A surface of helices crowded with opposite charges is an awkward thing to bind: a side chain that suits one residue may be repelled by its neighbor, and nonpolar footholds are scattered among them. That is the problem at this site on a regulatory helix-turn-helix protein of the LysR family, from Bacillales.

The target sequence is: MELRHLKTFRTVAKRGGFTRAGEELGYAQSTITSHIHALEEELGSPLFDRLGKRTVLTEAGQRLLPYAEEMDRLSREAAETVVTEETPSGPLRIGAPESLLVYRLPTILYEYR

The binder is an antibody Fv, which starts as: VH: EVQLVESGGGLIQPGGSLRLSCAASGLTLSFHDMSWVRQAPGKGLEWVSVIGVLGRTFYADSVKGRFTISRDNSKNTLYLQMNSLRAEDTAVYYCARMSFPEPSWGQGTLVTVSS VL: DIQMTQSPSSLSASVGDRVTITCQASQDIESYLNWYQQKPGKAPKLLIYDASYLQTGVPSRFSGSGSGTDFTFTISSLQPEDIATYYCQQDYSAPYTFGQGTRLEIK

A model of the two together, with the target as the first chain:
Amino acid sequence: MELRHLKTFRTVAKRGGFTRAGEELGYAQSTITSHIHALEEELGSPLFDRLGKRTVLTEAGQRLLPYAEEMDRLSREAAETVVTEETPSGPLRIGAPESLLVYRLPTILYEYR
Amino acid sequence: EVQLVESGGGLIQPGGSLRLSCAASGLTLSFHDMSWVRQAPGKGLEWVSVIGVLGRTFYADSVKGRFTISRDNSKNTLYLQMNSLRAEDTAVYYCARMSFPEPSWGQGTLVTVSS
Amino acid sequence: DIQMTQSPSSLSASVGDRVTITCQASQDIESYLNWYQQKPGKAPKLLIYDASYLQTGVPSRFSGSGSGTDFTFTISSLQPEDIATYYCQQDYSAPYTFGQGTRLEIK
């Protein structure tokens, strides 16, 4: 599970559509679709459904969203700790399942070098 | 329909303890970040604490070390344990889900800390 | 901690006026900024999230803009029911601090 795909997921959910998420993130709609399909295949469940013209979260999508938000917060906190060593705000506290955080946090730091 | 109902407020002397409860219906608390927000009479909103879906807890500096947020998933109830209460803790305390897509707030419970 | 400073602290305006409230964060918070409305005796109500996005059911006369440290909340044409206190709040980093509030009254 990649943090970049979770960011795409959060953006589709909060903007209510793949097109709007692509506009915000600067990705082609095919890239947005690819990210969401990768998540859905890995998790074994669809994350979005259609309600008329709107893209809406499935029950699985609704359950994933708070975890995606927490992982985003932890990623920002980790990056801030590296940058702000001179004025620390306190120790980083991580309560997430290790399999979700440990395998992806170093990748984010490398991708932004 | 989501309902959040706070209880446990009242009058207490400085140095005392109270535990606030927030009973939820129409939502499962363990699926959401849940917060306490307070408002002193005639004053602005002050964020107090949050418990996240992964169990991480955070506190405002003014309450850190004195207040503890927790939840009991079997009762679908959020708690705020308040120890070493001070006059400046006098406020209406709200239980809230503040996150997208559907923020929800309780009606508040009054805590008065006075000699 | 991130301090949120609102201006003005109070404001009087006429029905139909354009109303503007500003909020300044003590550090870069990207777009993690919410606007709340609170009427006397009521819980706060979310109007704007992520700096500029309207919450479901909120009238389009409300809008928000900004990123980084400087944010603006606008009511394009003030209505009598908009009399309230307005708060900005950052959710970038805990503690998720509120601004001090702006009380809005009709002239």

Every structure and outcome here is a prediction, and none rests on a measurement. Numbering runs sequentially along each chain. Binder residues carry the label VH or VL, and unlabeled residues belong to the target. Each candidate is made from the best design so far and compared with it.

The first candidate is VH L54T, in CDR-H2, where the leucine rests against Y67 and E70. It scores below the starting design and is set aside. The variant cannot be placed reliably on the target, so contacts offer no explanation.

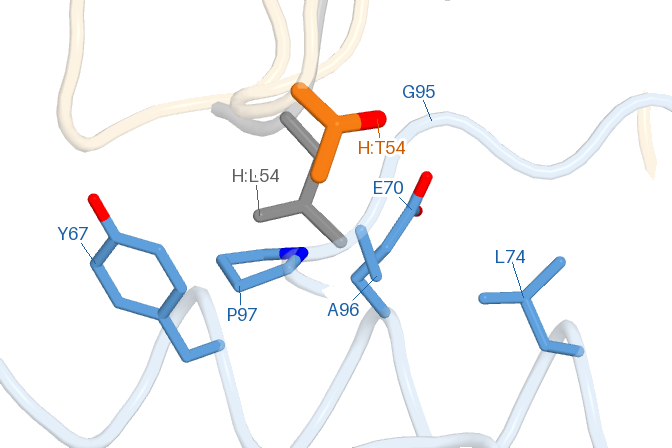
VH L54T overlaid on the earlier pose near Y67, E70 and L74, with the old side chain gray, the new one orange and target residues blue. Each close-up shows one of several predicted models, with close polar atoms joined by dashes; the description keeps to bonds found in a majority of the models.

In the same loop, VH R56K replaces an arginine that forms salt bridges with E70 and E77 and lies against L74. Predicted binding is far weaker, and the arginine stays. No dependable complex emerges. Since lysine keeps the charge, the reach or the broad hydrogen-bonding guanidinium group of arginine probably matters too.

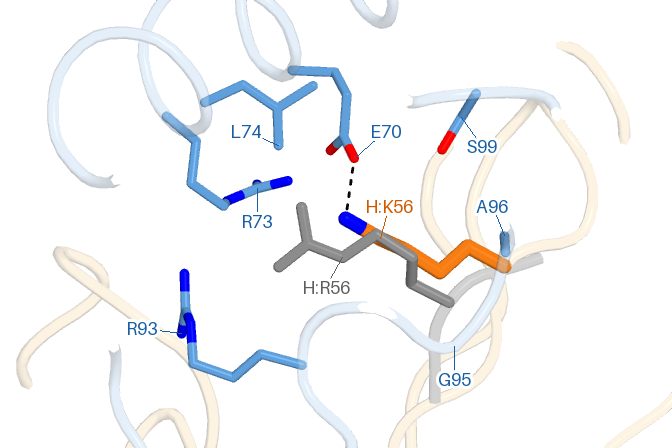
VH R56K with E70, R73 and L74.

VL Y32W/Y92Q changes a CDR-L1 tyrosine that hydrogen-bonds to D72 and leans on R76, and a CDR-L3 tyrosine that hydrogen-bonds to E80 and meets R76 through packing and a backbone hydrogen bond. Computed binding goes down sharply, and neither mutation is kept. The binding geometry is uncertain, and the loss cannot be assigned to either change alone.

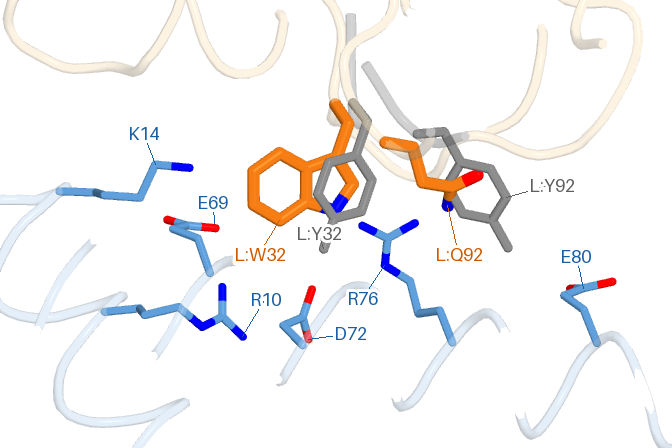
VL Y32W/Y92Q overlaid on the earlier pose, near D72, R76 and E80.

The next candidate is VH G52Y/VL Y32R. The CDR-H2 glycine has no lasting contact with the target, while the VL tyrosine touches D72 and R76. This pair scores far above the start and becomes the best design so far.

VH Y52 now lies against E70 and R73, and VL R32 forms a salt bridge with D72, although it is close to R10 and R76. The binder shifts, moving VH D33 away from the like charge of E70 and costing VL Y92 its hydrogen bond to E80. Filling empty space and pairing a charge may both help, but this comparison cannot separate them.

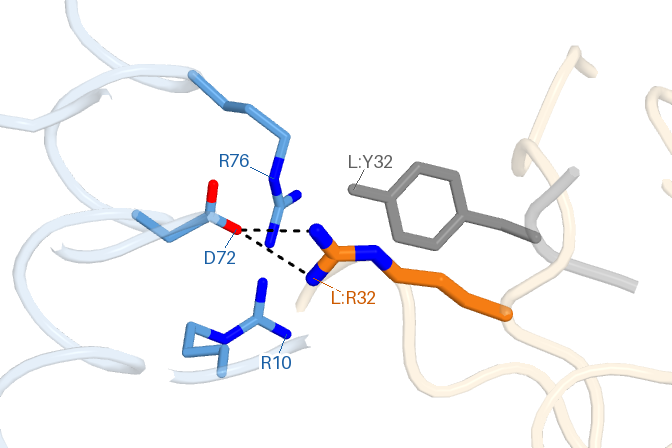
VL Y32R with R10, D72 and R76.

VH D33I/Y52R replaces the new tyrosine over E70 and R73, along with a CDR-H1 aspartate that pairs with R73 and sits near E69. It underperforms in silico and is dropped. VH I33 only grazes E69 and R73. In a shifted pose, VH R52 bridges to E70 and E77 but lies near R73, and VH R56 loses its bridge to E70. The binder's arginines may be competing for the same acids, and new hydrogen bonds from VL D91 and VL Y96 to R73 apparently do not compensate.

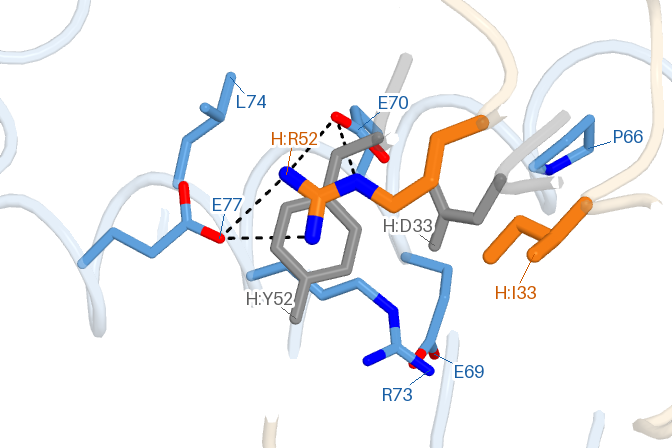
VH D33I/Y52R with E69, E70, R73 and E77.

VL Y92R alters the tyrosine that packs against R76 and holds it by a backbone hydrogen bond. Predicted binding is essentially unchanged, so the tyrosine remains. Arginine preserves those contacts and adds a salt bridge to E80, a gain perhaps canceled by its positive charge beside R76.

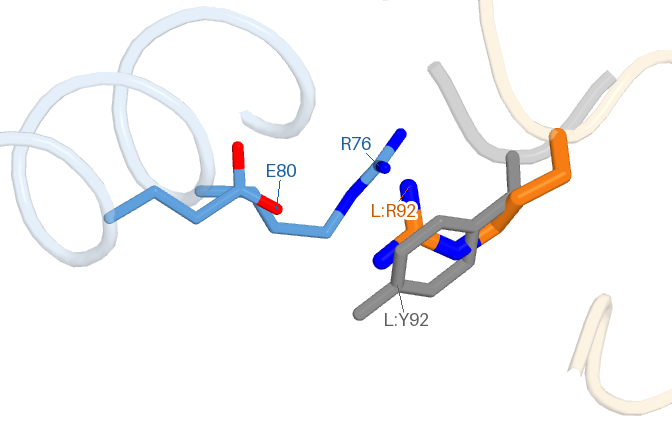
VL Y92R with R76 and E80.

VH F31D/R56H exchanges the CDR-H1 phenylalanine resting on R63 and the arginine that engages E70, E77 and L74. The candidate scores far below the best design so far and is discarded. Its placement is unresolved. Given the lysine result, losing the arginine is a plausible cause, though the aspartate may contribute.

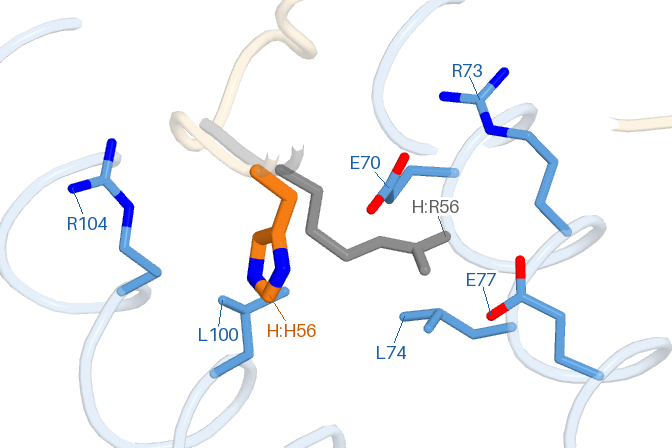
VH R56H overlaid on the earlier pose, near E70, R73, L74 and E77.

VH L54E/VL Y92D puts acids in place of the leucine on Y67 and E70 and the tyrosine on R76. Computed binding goes down, and both are rejected. The binder adopts a different pose, with VH E54 paired to the target's R54 and VL D92 to its K53. These salt bridges seem a poor trade for the earlier arrangement, a reminder to check the whole pose before valuing a new contact.

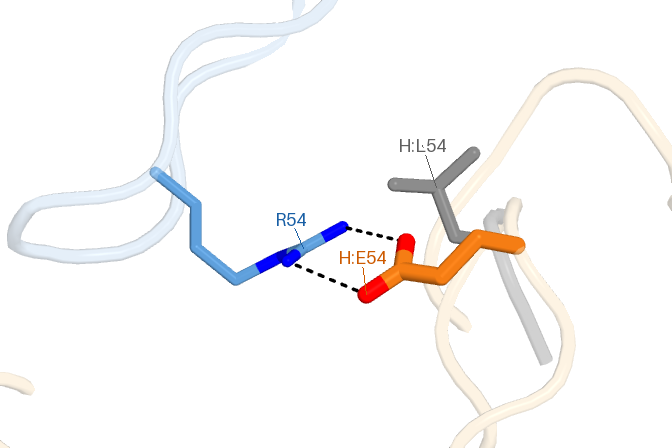
VH L54E beside the target's R54, with the old binder overlaid on the new pose.

In CDR-H3, VH P101L replaces a proline that makes no consistent contact. Predicted binding is stronger, and the mutation joins VH G52Y/VL Y32R in the best design so far. The leucine reaches L57 and Q62, while VH L54 loses touch with E70. The likely benefit is burial of nonpolar surface that proline leaves uncovered.

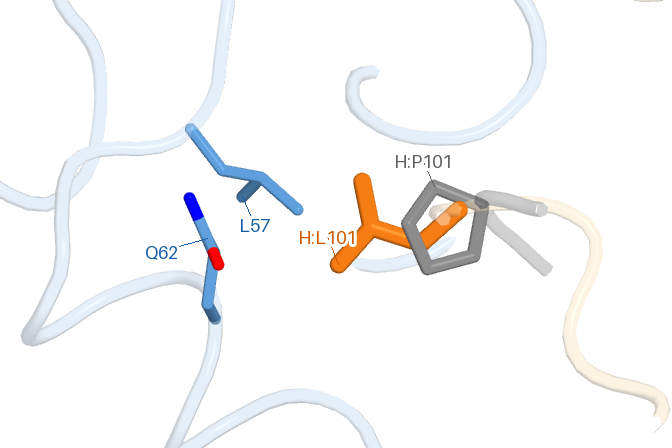
VH P101L with L57 and Q62.

VL D50N neutralizes a CDR-L2 aspartate that, in the current model, pairs with R15 but lies near E24. The candidate scores about level and is not adopted. Asparagine only brushes K14 and E24, and VL Y53 gains a hydrogen bond to E24. Giving up an attraction and a repulsion together may leave little net effect.

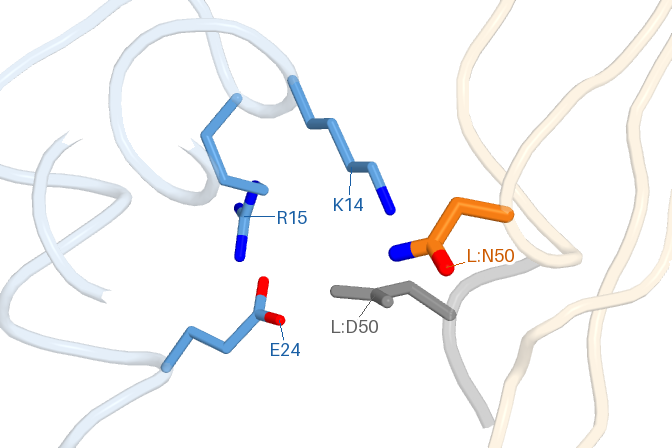
VL D50N with K14, R15 and E24.

VL Y49K/Y92M changes a framework tyrosine that hydrogen-bonds to the backbone of K14, together with the tyrosine on R76. It underperforms in silico, so both tyrosines stay. VL K49 scarcely reaches K14, and VL M92 keeps the backbone hydrogen bond to R76 without the packing. Smaller rearrangements follow, including VH L101 trading L57 for L65. The loss of either ring's contacts could account for the decline.

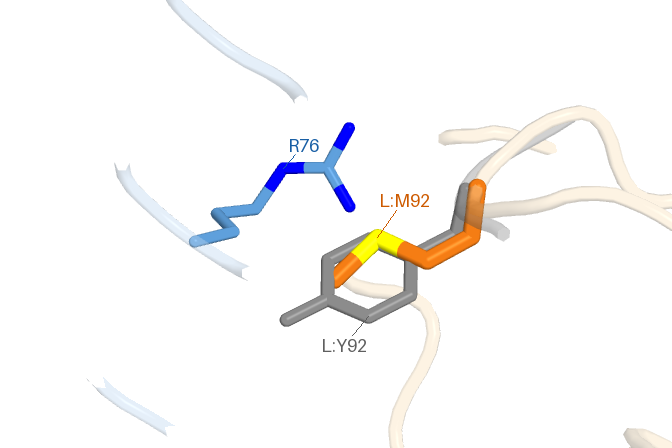
VL Y92M with R76.

VH F31L swaps the aromatic ring on R63 for a smaller aliphatic group. Computed binding holds steady, and phenylalanine is retained. Leucine makes only glancing contact with P66, which suggests that the packing on R63 contributes little.

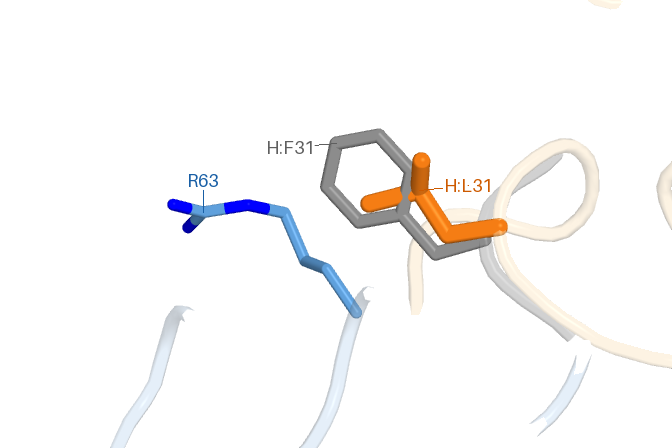
VH F31L with R63.

VH Y52G removes the ring from E70 and R73, restoring the original glycine. Predicted binding is weaker, and the tyrosine is kept. Glycine has no stable contact, and VH F100 loses A13, although VH L54 regains E70. This reversion isolates one half of the earlier pair: the tyrosine contributes in its own right, probably through packing. It does not establish what VL R32 adds.

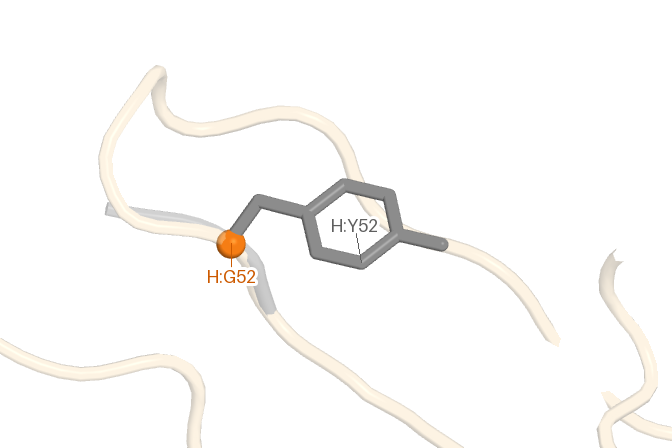
VH Y52G with the old binder overlaid on the new pose and no target residue near enough to draw.

VH L101I/VL Y53D changes the leucine on L57 and Q62 and a CDR-L2 tyrosine lying against R15. The pair performs about the same in silico and is not carried forward. VH I101 covers L57, Q62 and L65, while VL D53 forms salt bridges with R15 and R20. Each may be an adequate substitute, though opposing effects could also be canceling.

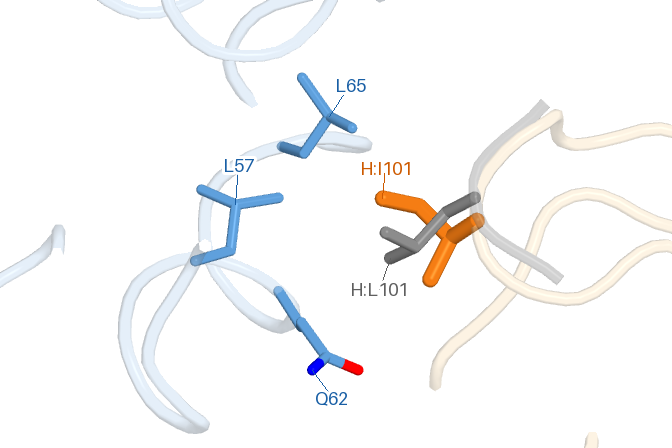
VH L101I with L57, Q62 and L65.

VH L54T is now made in a background where the leucine touches only Y67. It scores above the best design so far and takes its place. Threonine packs against Y67 and E70 and hydrogen-bonds to E70, and VH L101 gains contact with L65.

The same mutation lowers predicted binding in the starting design, which lacks VH Y52, VH L101 and VL R32. These changes plausibly seat the loop so that a short side chain can use its hydroxyl. The value of a mutation depends on its background.

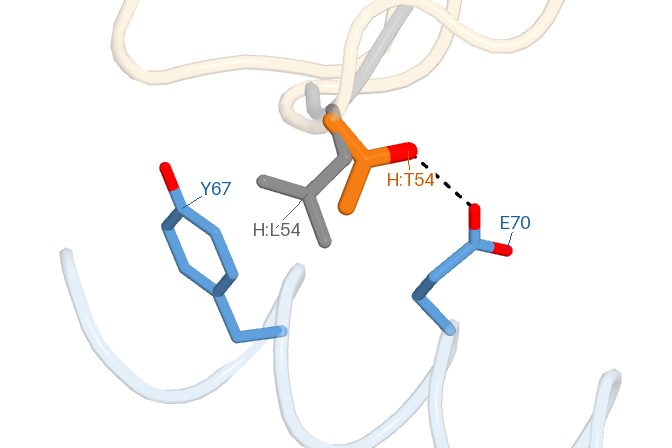
VH L54T with Y67 and E70.

VH R56T puts a threonine where arginine spans E70, L74 and E77, close to R73. Computed binding goes down steeply, and the mutation is dropped. The threonine hardly reaches E70 and Y103, and a shift in pose brings VH D33 near the like charge of E70. As with lysine and histidine, the replacement seems unable to reproduce arginine's hold on the glutamates.

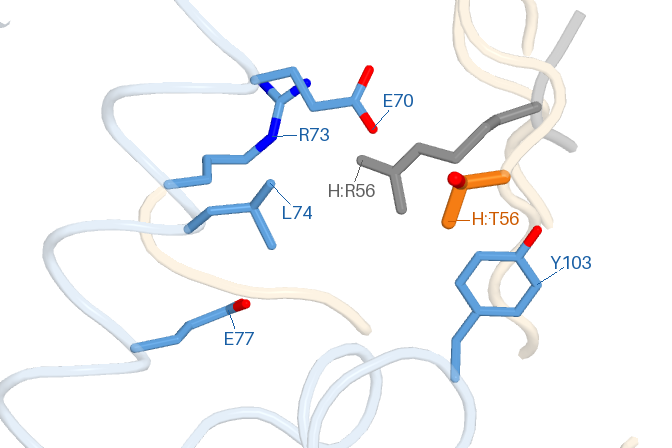
VH R56T with E70, R73, L74, E77 and Y103.

VL D50F replaces the aspartate, which in the current model packs against K14 and forms a salt bridge with it. Predicted binding is much weaker, so the aspartate stays. There is no trustworthy pose to inspect. Because neutral asparagine is tolerated in an earlier background, a bulky nonpolar ring among charged residues is a likelier cause than the lost charge alone.

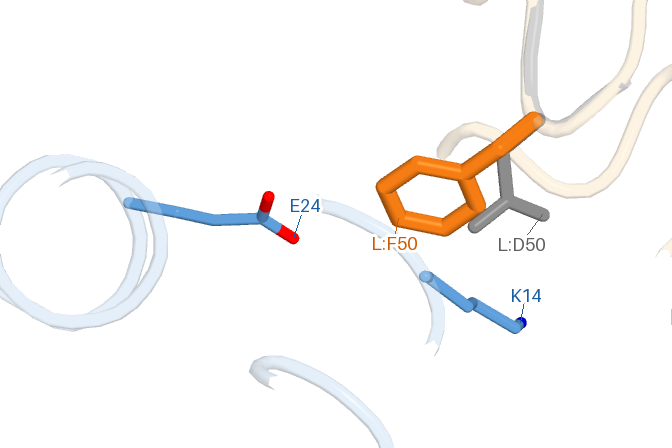
VL D50F overlaid on the earlier pose, near K14 and E24.

The best design overall carries VH G52Y/L54T/P101L and VL Y32R. It scores far above the start, and its interface is predicted with confidence.

Its sequence is: VH: EVQLVESGGGLIQPGGSLRLSCAASGLTLSFHDMSWVRQAPGKGLEWVSVIYVTGRTFYADSVKGRFTISRDNSKNTLYLQMNSLRAEDTAVYYCARMSFLEPSWGQGTLVTVSS VL: DIQMTQSPSSLSASVGDRVTITCQASQDIESRLNWYQQKPGKAPKLLIYDASYLQTGVPSRFSGSGSGTDFTFTISSLQPEDIATYYCQQDYSAPYTFGQGTRLEIK

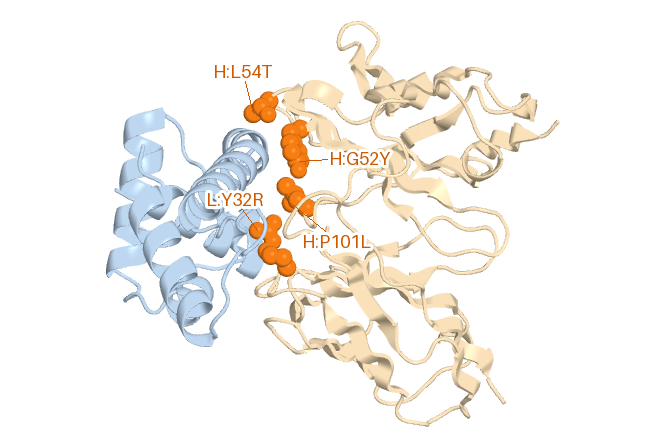
The whole final complex, with the target pale blue, the binder pale orange and the side chains that differ from the start as orange spheres.

The predictions favor, above all, arginine at VH 56, reaching E70 and E77 across L74. Nearby they favor tyrosine at VH 52 over E70 and R73 and, with the other retained mutations present, threonine at VH 54 to hydrogen-bond with E70. At VH 101 they favor a branched nonpolar side chain against L57, Q62 and L65. VH D33 pairs with R73, VH V53 covers P66 and Y67, and VH F100 covers A13, K14 and L65, though none of these is tested alone.

On the VL side, the favored design has arginine at VL 32 paired with E69 and D72, its separate contribution unknown. It keeps tyrosines at VL 49 and VL 92 against K14 and R76, and a small polar residue at VL 50. There appears to be some latitude at VH 31 and VL 53, and for arginine at VL 92.

The predictions argue against replacing VH R56, even with lysine, emptying VH 52, or putting a large nonpolar ring at VL 50. They also discourage adding charges simply to make salt bridges, since on this mixed surface a new pair often comes with a like-charged neighbor or a changed pose.